The target is a nuclease from the bacterial family Rhodospirillaceae, and the sequence used here may be only one domain of the protein.

Target sequence: MGQFISIFAVLILLTNSAQAAELTGTVTHVRDGDTIEVEGIAVRLQGVSAPEKGRPLYDEGKAFMVQLVAGRFVRCELNGERSHDRVIGVCFLDHLDIGGEVIKAGLALDCPRFSGGRYTNLETPAAHKAIKLPPYCIPRN

Starting binder, a 68-residue miniprotein: NKEEIQKLIQEIAIARQKLVDDDTPENEKEFLKLLAKGFKVAIESGSKELLRVVLAFGKKYEKKFVLQ

Folding the sequences together gives this model.
Amino acid sequence: MGQFISIFAVLILLTNSAQAAELTGTVTHVRDGDTIEVEGIAVRLQGVSAPEKGRPLYDEGKAFMVQLVAGRFVRCELNGERSHDRVIGVCFLDHLDIGGEVIKAGLALDCPRFSGGRYTNLETPAAHKAIKLPPYCIPRN
Amino acid sequence: NKEEIQKLIQEIAIARQKLVDDDTPENEKEFLKLLAKGFKVAIESGSKELLRVVLAFGKKYEKKFVLQ
Repeated sequence: MGQFISIFAVLILLTNSAQAAELTGTVTHVRDGDTIEVEGIAVRLQGVSAPEKGRPLYDEGKAFMVQLVAGRFVRCELNGERSHDRVIGVCFLDHLDIGGEVIKAGLALDCPRFSGGRYTNLETPAAHKAIKLPPYCIPRN
Repeated sequence: NKEEIQKLIQEIAIARQKLVDDDTPENEKEFLKLLAKGFKVAIESGSKELLRVVLAFGKKYEKKFVLQ
């Protein structure tokens, strides 16, 4: 009786340890161009640097993300980190990486320290001119 | 049809976006009107997607109401 329960608990722990955390659901709010709420849970898009409020392209980036994902079903692969009330991850609308889409639209930059260069080839010259990359996005040597 | 359902989903989501960003009685009334329409259309059409959307947004609203 107790031995059977212990074997089951060990199997559950092993399966959980093998999985990246996944969050799926309806996008219920867009906070800005790199932060969305999925079923009320705030997700910071990993490796995406969108302008802060009051900077050029902030409103455009937020509006783009609203049009792209608001009310739609997304799947987020969470990296296990938290920042204040936000989990951190890469989110997909079907097969589309939505962080990649906002960068391709010229409304955000790749943040290589946290993306590992995932979005570098999607960046636009206009975004580089208009958006200041924060120093924390620069990889350490 | 599917296109009309997707348009209604977008309208509900944008109305919620507007309400969270600017909490006025007018924005709340518009959101609740669209949410109620969404529920009615979900029942009539059998759309599981629209029903899921309405329940997701309705859960957020119920939480706000409970906290009053």

The site on the target combines strand residues, including Thr26 to Val30 and Phe73, with neighboring loops and a helix bearing Lys62, Val66 and Gln67. The binder meets it with its first and third helices. All structures and binding changes described here are computed, and none was measured in the lab. Each variant is compared with the parent sequence, meaning the best design up to that point. Mutations are always in the binder.

The first variant is Gln17Asn, in helix 1. Gln17 hydrogen-bonds to the target's His29 and to the backbone of Val30, and it rests against both residues and Val66. Once this mutation is in the sequence, predicted affinity is about the same, so the parent sequence stays. Asn17 keeps the backbone bond and still touches His29 and Val30, but loses the His29 bond and the Val66 contact. The binder's Gln10 gains a hydrogen bond to the backbone of the target's Gln67, which may offset the loss.

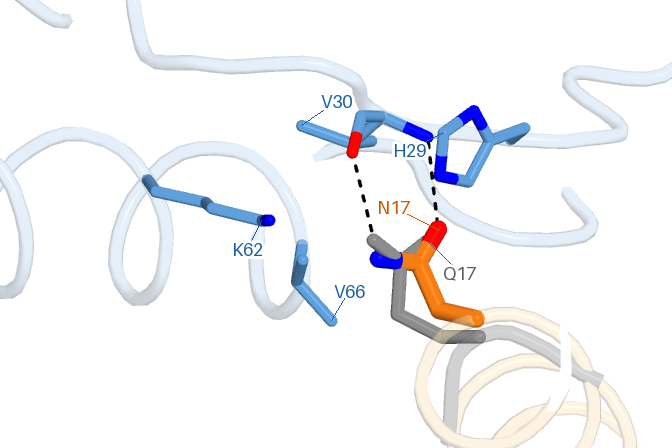
Gln17Asn beside the target's His29, Val30, Lys62 and Val66, with the old side chain in gray, the new one in orange and target residues in blue. Each close-up shows one of several predicted models, with close polar atoms joined by dashes; the text goes by what most predictions agree on, which may be fewer bonds.

Lys60Tyr changes a helix 3 residue that only grazes the target's Glu37 and Gly40. With this mutation, the binder is predicted to bind more avidly, and the variant becomes the parent sequence. Tyr60 lies against Gly40. Glycine leaves the loop backbone exposed, and a flat ring probably covers it better than a flexible lysine does.

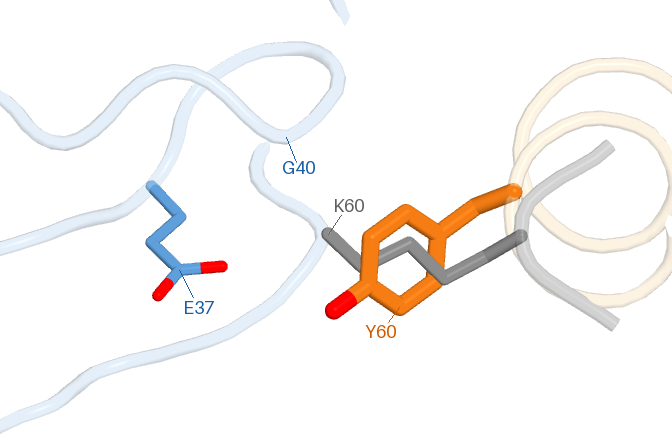
Lys60Tyr with the target's Glu37 and Gly40.

Also in helix 3, Arg52 hydrogen-bonds to the target's Thr26 and leans on Phe73. When Arg52Met is tried, modelled binding holds about steady, and the mutation is not kept. Met52 makes no lasting contact with the target, which suggests that the arginine's contacts contribute little.

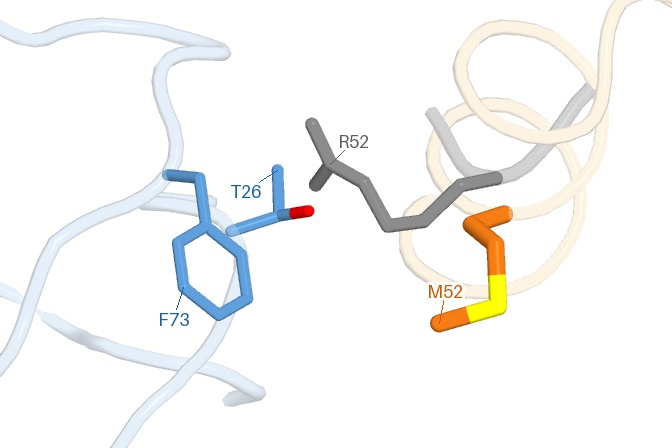
Arg52Met with the target's Thr26 and Phe73.

Gln10Phe alters a helix 1 residue that, in this parent sequence, just brushes the target's Gln67 and Ala70. The mutation seems to help predicted binding and is carried forward alongside Tyr60. Phe10 settles against Gln67. Although glutamine has a polar tip, its methylene groups and flat amide offer a surface that an aromatic ring can cover, which may explain the gain.

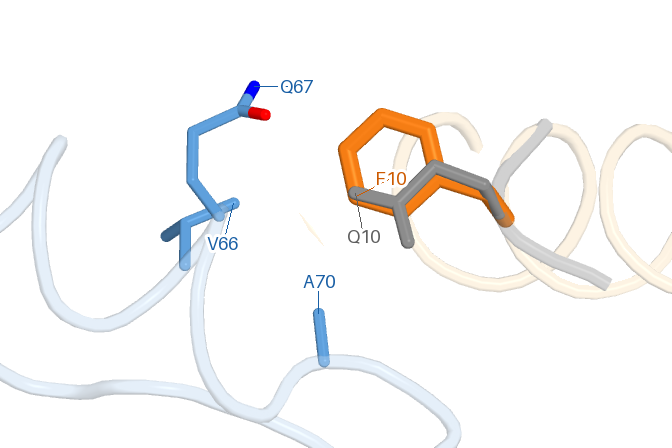
Gln10Phe with the target's Val66, Gln67 and Ala70.

Phe10Asn swaps that ring on the target's Gln67 for a small amide. Once it is in place, computed affinity is lower, and Phe10 stays. Asn10 makes only a glancing contact with the target's Arg72 and is probably too short to cover Gln67.

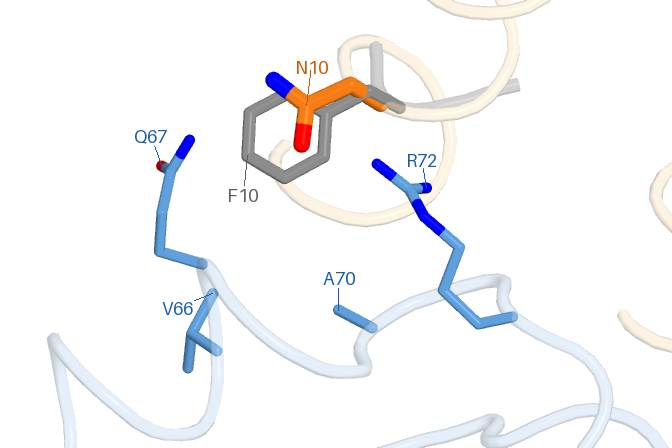
Phe10Asn with the target's Val66, Gln67, Ala70 and Arg72.

Gln17Arg replaces the glutamine that bonds to the target's His29 and Val30 backbone while resting on Val30 and Val66. With this mutation, the binder is expected to bind far less avidly, and the parent sequence stands. The variant has no reliably predicted pose, so its contacts cannot be read. A longer, positively charged side chain may fit poorly here, particularly with the target's Lys62 nearby.

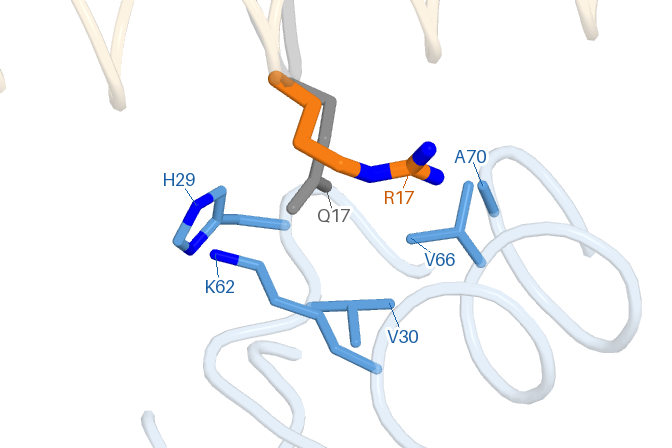
Gln17Arg, laid onto the parent's pose, with the target's His29, Val30, Lys62, Val66 and Ala70.

Gln17Asn returns, now in a parent sequence carrying Phe10 and Tyr60, where Gln17 bonds to His29 and the Val30 backbone and touches both target valines. This time modelled binding drops, and Gln17 is retained. Asn17 touches His29 and keeps the backbone bond, but gives up the His29 bond and the packing on both valines. Phe10 cannot supply the side-chain hydrogen bond that Gln10 made earlier, which may be why the shortening now has a cost. A mutation's effect can depend on the sequence around it.

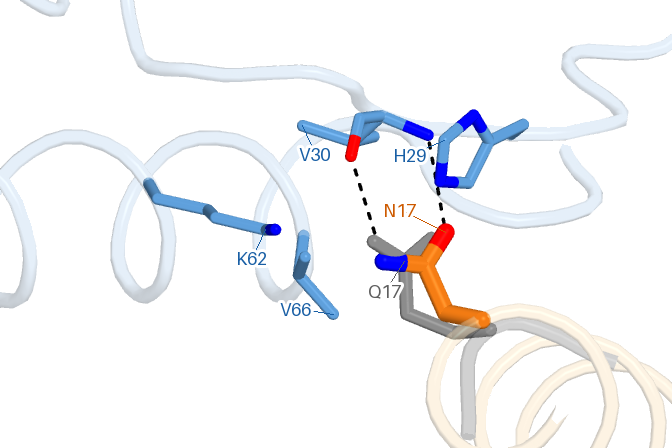
Gln17Asn in the later parent sequence, with the target's His29, Val30, Lys62 and Val66.

Phe10Glu puts an acid in place of the ring lying on the target's Gln67. It seems to hurt predicted binding and is set aside. Glu10 finds no stable partner on the target. It is longer than asparagine, so length alone apparently cannot replace a broad nonpolar face.

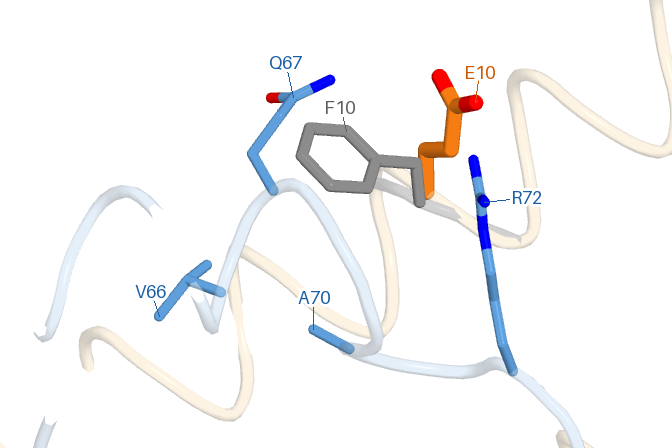
Phe10Glu with the target's Val66, Gln67, Ala70 and Arg72.

Gln17Asp shortens and charges the side chain that bonds to the target's His29 and Val30 and touches Val66. Once it is in the sequence, predicted affinity is much lower, so Gln17 stays. Asp17 still bonds to His29 and the Val30 backbone, but no longer packs against the valines. Asparagine loses that packing at a smaller cost, so the extra penalty may come from partly burying a charge.

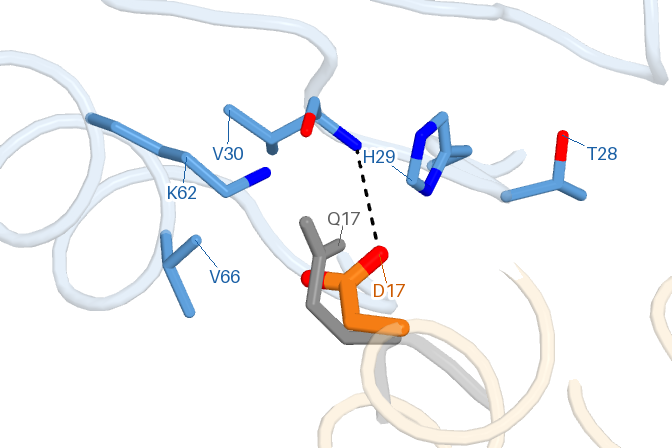
Gln17Asp with the target's Thr28, His29, Val30, Lys62 and Val66.

Gln17Leu offers a branched hydrocarbon where glutamine both hydrogen-bonds to the target and touches Val30 and Val66. With leucine, the binder is predicted to bind far less avidly, and the mutation is dropped. No trustworthy pose emerges. One plausible reason is that leucine cannot satisfy the polar groups of His29 and the Val30 backbone.

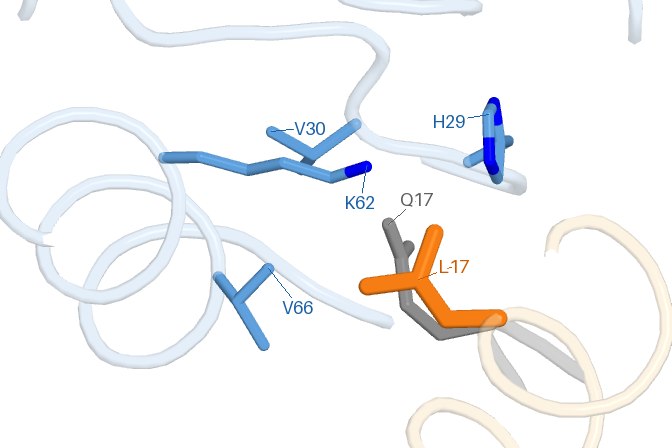
Gln17Leu, laid onto the parent's pose, with the target's His29, Val30, Lys62 and Val66.

One turn along helix 1, Asp21 forms a salt bridge with the target's Lys62 and a hydrogen bond with His29. When Asp21Gly is tried, modelled binding falls sharply, and Asp21 is kept. Gly21 has no steady hold on the target, and the binder's Tyr60 loses the packing and backbone hydrogen bond it makes with the target's Glu39 in this parent. Losing the charge pair is a likely cause, though glycine may also loosen the helix.

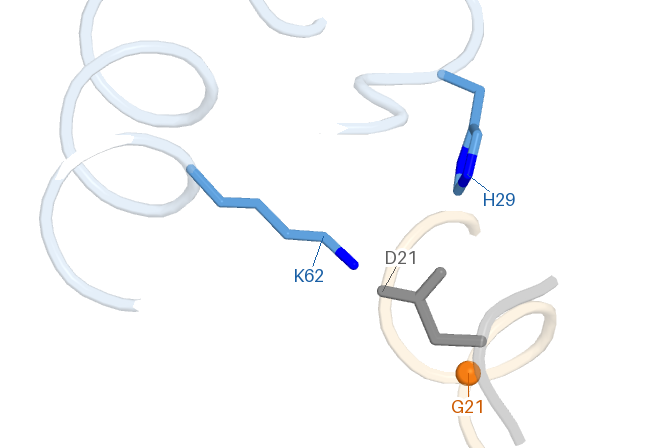
Asp21Gly with the target's His29 and Lys62.

Asp21Arg reverses the charge facing the target's Lys62 and His29. It seems to hurt predicted binding badly, and the parent sequence is unchanged. The complex cannot be placed with confidence, but repulsion between arginine and Lys62 would be a natural explanation.

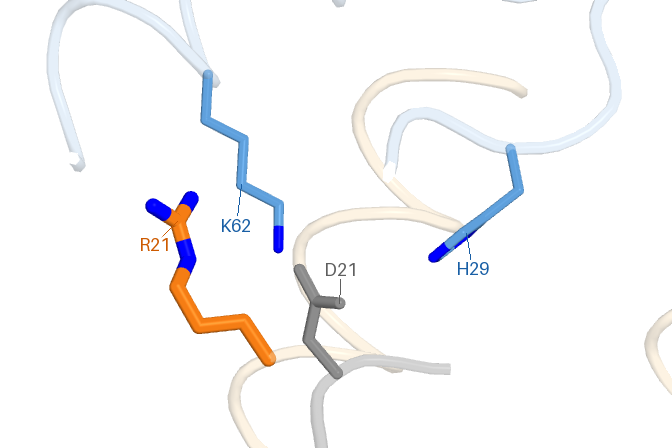
Asp21Arg with the target's His29 and Lys62.

Gln17Met keeps roughly glutamine's length while removing the amide that bonds to the target's His29 and Val30 backbone. Once it is introduced, computed affinity is far lower, and Gln17 again stays. Met17 nestles against His29, Val30 and Val66 without hydrogen bonds. The binder's Phe10 gains contact with Ala70, while Asp21 loses its bond to His29. Taken together, the variants suggest that position 17 needs both reach and a neutral hydrogen-bonding tip.

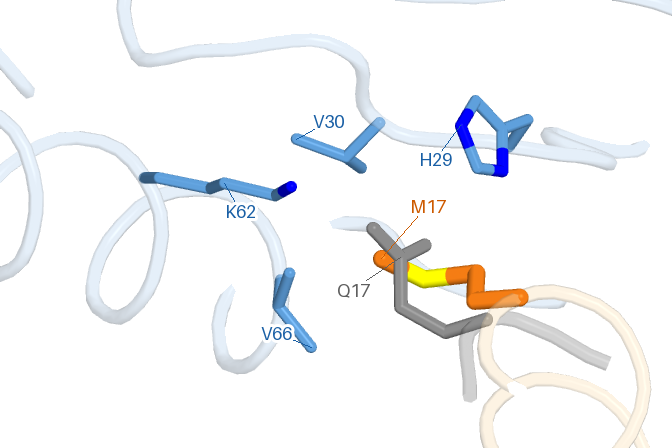
Gln17Met with the target's His29, Val30, Lys62 and Val66.

Ala13Met enlarges a helix 1 residue whose methyl group sits against the target's Ala70. With this mutation, the binder is expected to bind much less avidly, so Ala13 remains. Met13 touches Thr28 and His29 as well as Ala70, and Gln17 now packs against His29. However, the binder's Asp21 loses its His29 bond and its Phe57 loses contact with the target's Gly71. The added bulk probably disturbs a close fit between the two surfaces.

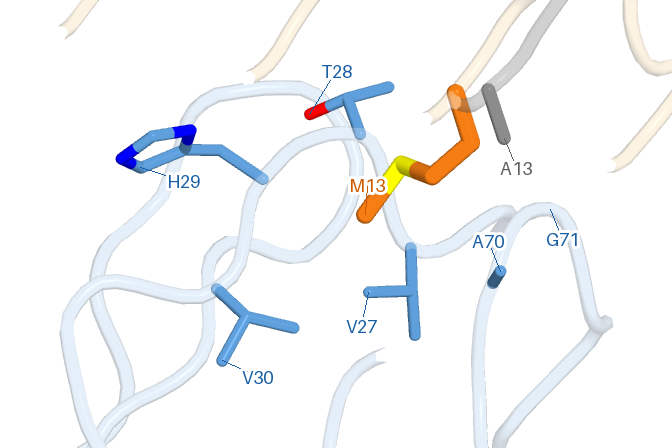
Ala13Met with the target's Val27, Thr28, His29, Val30, Ala70 and Gly71.

Asp21Ser substitutes a small, neutral hydroxyl for the carboxylate paired with the target's Lys62 and His29. In the model, binding drops steeply, and the mutation is discarded. Ser21 scarcely reaches Lys62, and new packing of Gln17 against His29 does not compensate. Since serine fails to substitute, as do glycine and arginine, the negative charge is probably what matters.

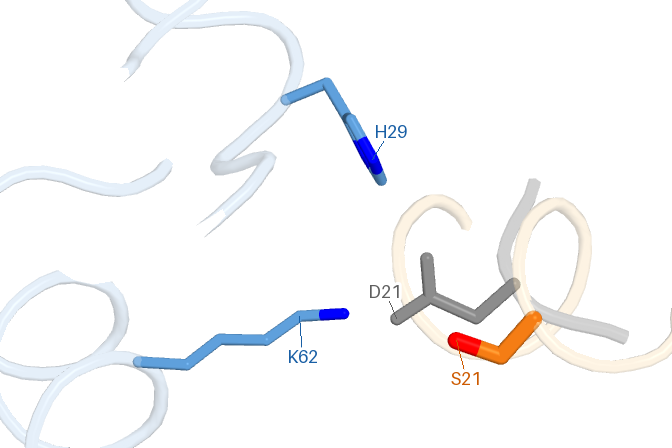
Asp21Ser with the target's His29 and Lys62.

Phe10Ser trades the ring on the target's Gln67 for a very small polar side chain. It seems to hurt computed binding, and Phe10 is retained. Ser10 makes no consistent target contact, in keeping with the idea that this position helps by covering surface.

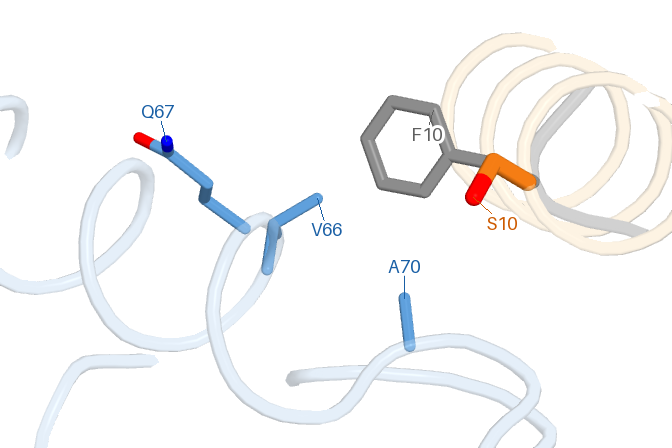
Phe10Ser with the target's Val66, Gln67 and Ala70.

Val20Arg changes a helix 1 residue that rests on the target's His29. Once it is in the sequence, predicted affinity is essentially unchanged, and the parent sequence keeps Val20. Arg20 still lies against His29 and adds a salt bridge to the target's Glu37. It also comes close to the target's like-charged Arg31, and the binder's Asp21 loses its His29 bond. These gains and losses may cancel.

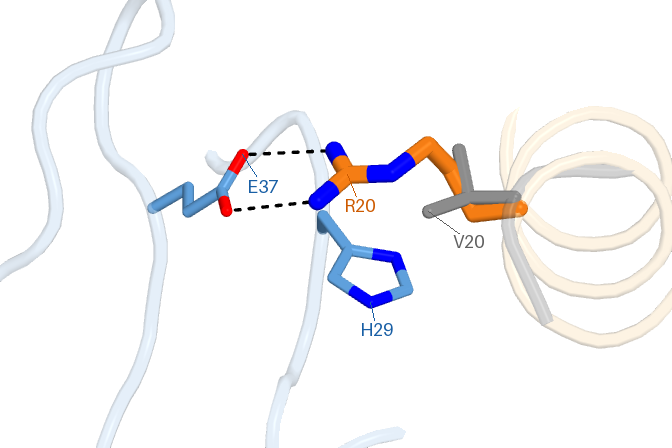
Val20Arg with the target's His29 and Glu37.

In helix 3, Ala56Asn replaces a methyl group lying against the target's Thr26. With this mutation, the binder is predicted to bind less avidly, and Ala56 stays. Asn56 hydrogen-bonds to Thr26 and Glu39, while the binder's Gln17 and Phe57 gain contact with His29 and Thr26, respectively. These added contacts do not explain the decline. Perhaps the new bonds fail to repay the cost of stripping water from the amide.

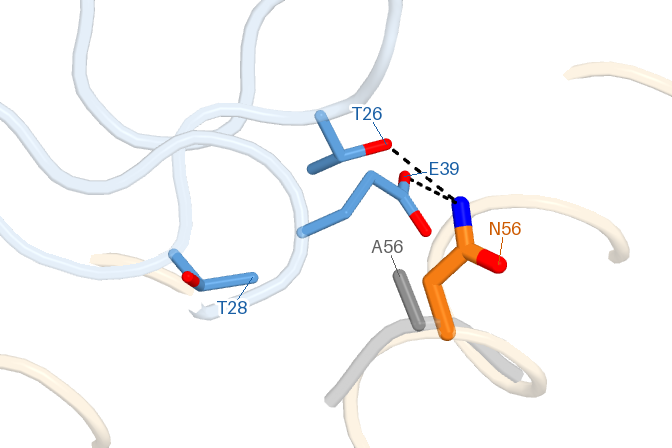
Ala56Asn with the target's Thr26, Thr28 and Glu39.

Arg16Ser shortens a helix 1 residue that only skims the target's Thr28. When it is tried, modelled binding rises greatly, and the variant becomes the parent sequence. Ser16 hardly touches Thr28 either, and the differences appear elsewhere. The binder's Tyr60 leaves Glu39, packs against His29 and Glu37, and hydrogen-bonds to Glu37, while Asp21 loses its His29 bond. Removing the bulky arginine may give the tyrosine room to settle, so a residue with little target contact can still shape the interface.

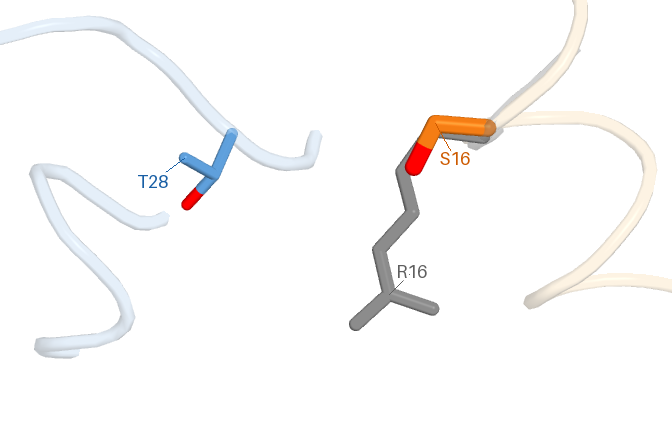
Arg16Ser with the target's Thr28.

The best design overall carries Gln10Phe, Arg16Ser and Lys60Tyr. It is predicted to bind far better than the starting binder, with a confidently modelled interface.

Final sequence: NKEEIQKLIFEIAIASQKLVDDDTPENEKEFLKLLAKGFKVAIESGSKELLRVVLAFGKYYEKKFVLQ

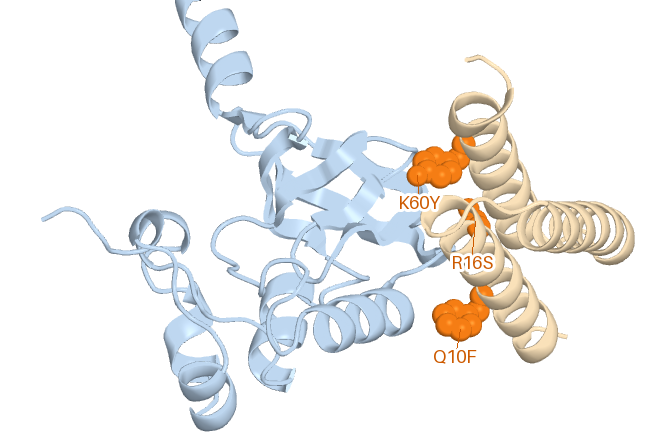
The final complex, with the target in pale blue, the binder in pale orange and the side chains that differ from the start as orange spheres.

For this target, the predictions favor a polar core on binder helix 1. Position 17 is best as glutamine, whose neutral amide bonds to the target's His29 and Val30 backbone while its stem touches Val30 and Val66. Charged or nonpolar replacements fare very poorly, and asparagine at best breaks even. Position 21 favors aspartate opposite Lys62. That salt bridge appears more important than its bond to His29, which the final design lacks.

Around this core, the predictions favor aromatic rings: phenylalanine at 10 over the target's Gln67, and tyrosine at 60 against Thr28, His29, Glu37 and Gly40. They favor alanine at 13 and 56, facing Ala70 and Thr26, and a small serine at 16. The binder's Ile9 and Phe57 both cover the target's Gly71 but were never varied, while positions 20 and 52 each tolerate the one replacement tried. The changes to avoid are losing the acid at 21 or the amide at 17, putting polar side chains at 10 or 56, and adding bulk at 13 or 16, even when a mutation seems to offer extra contacts.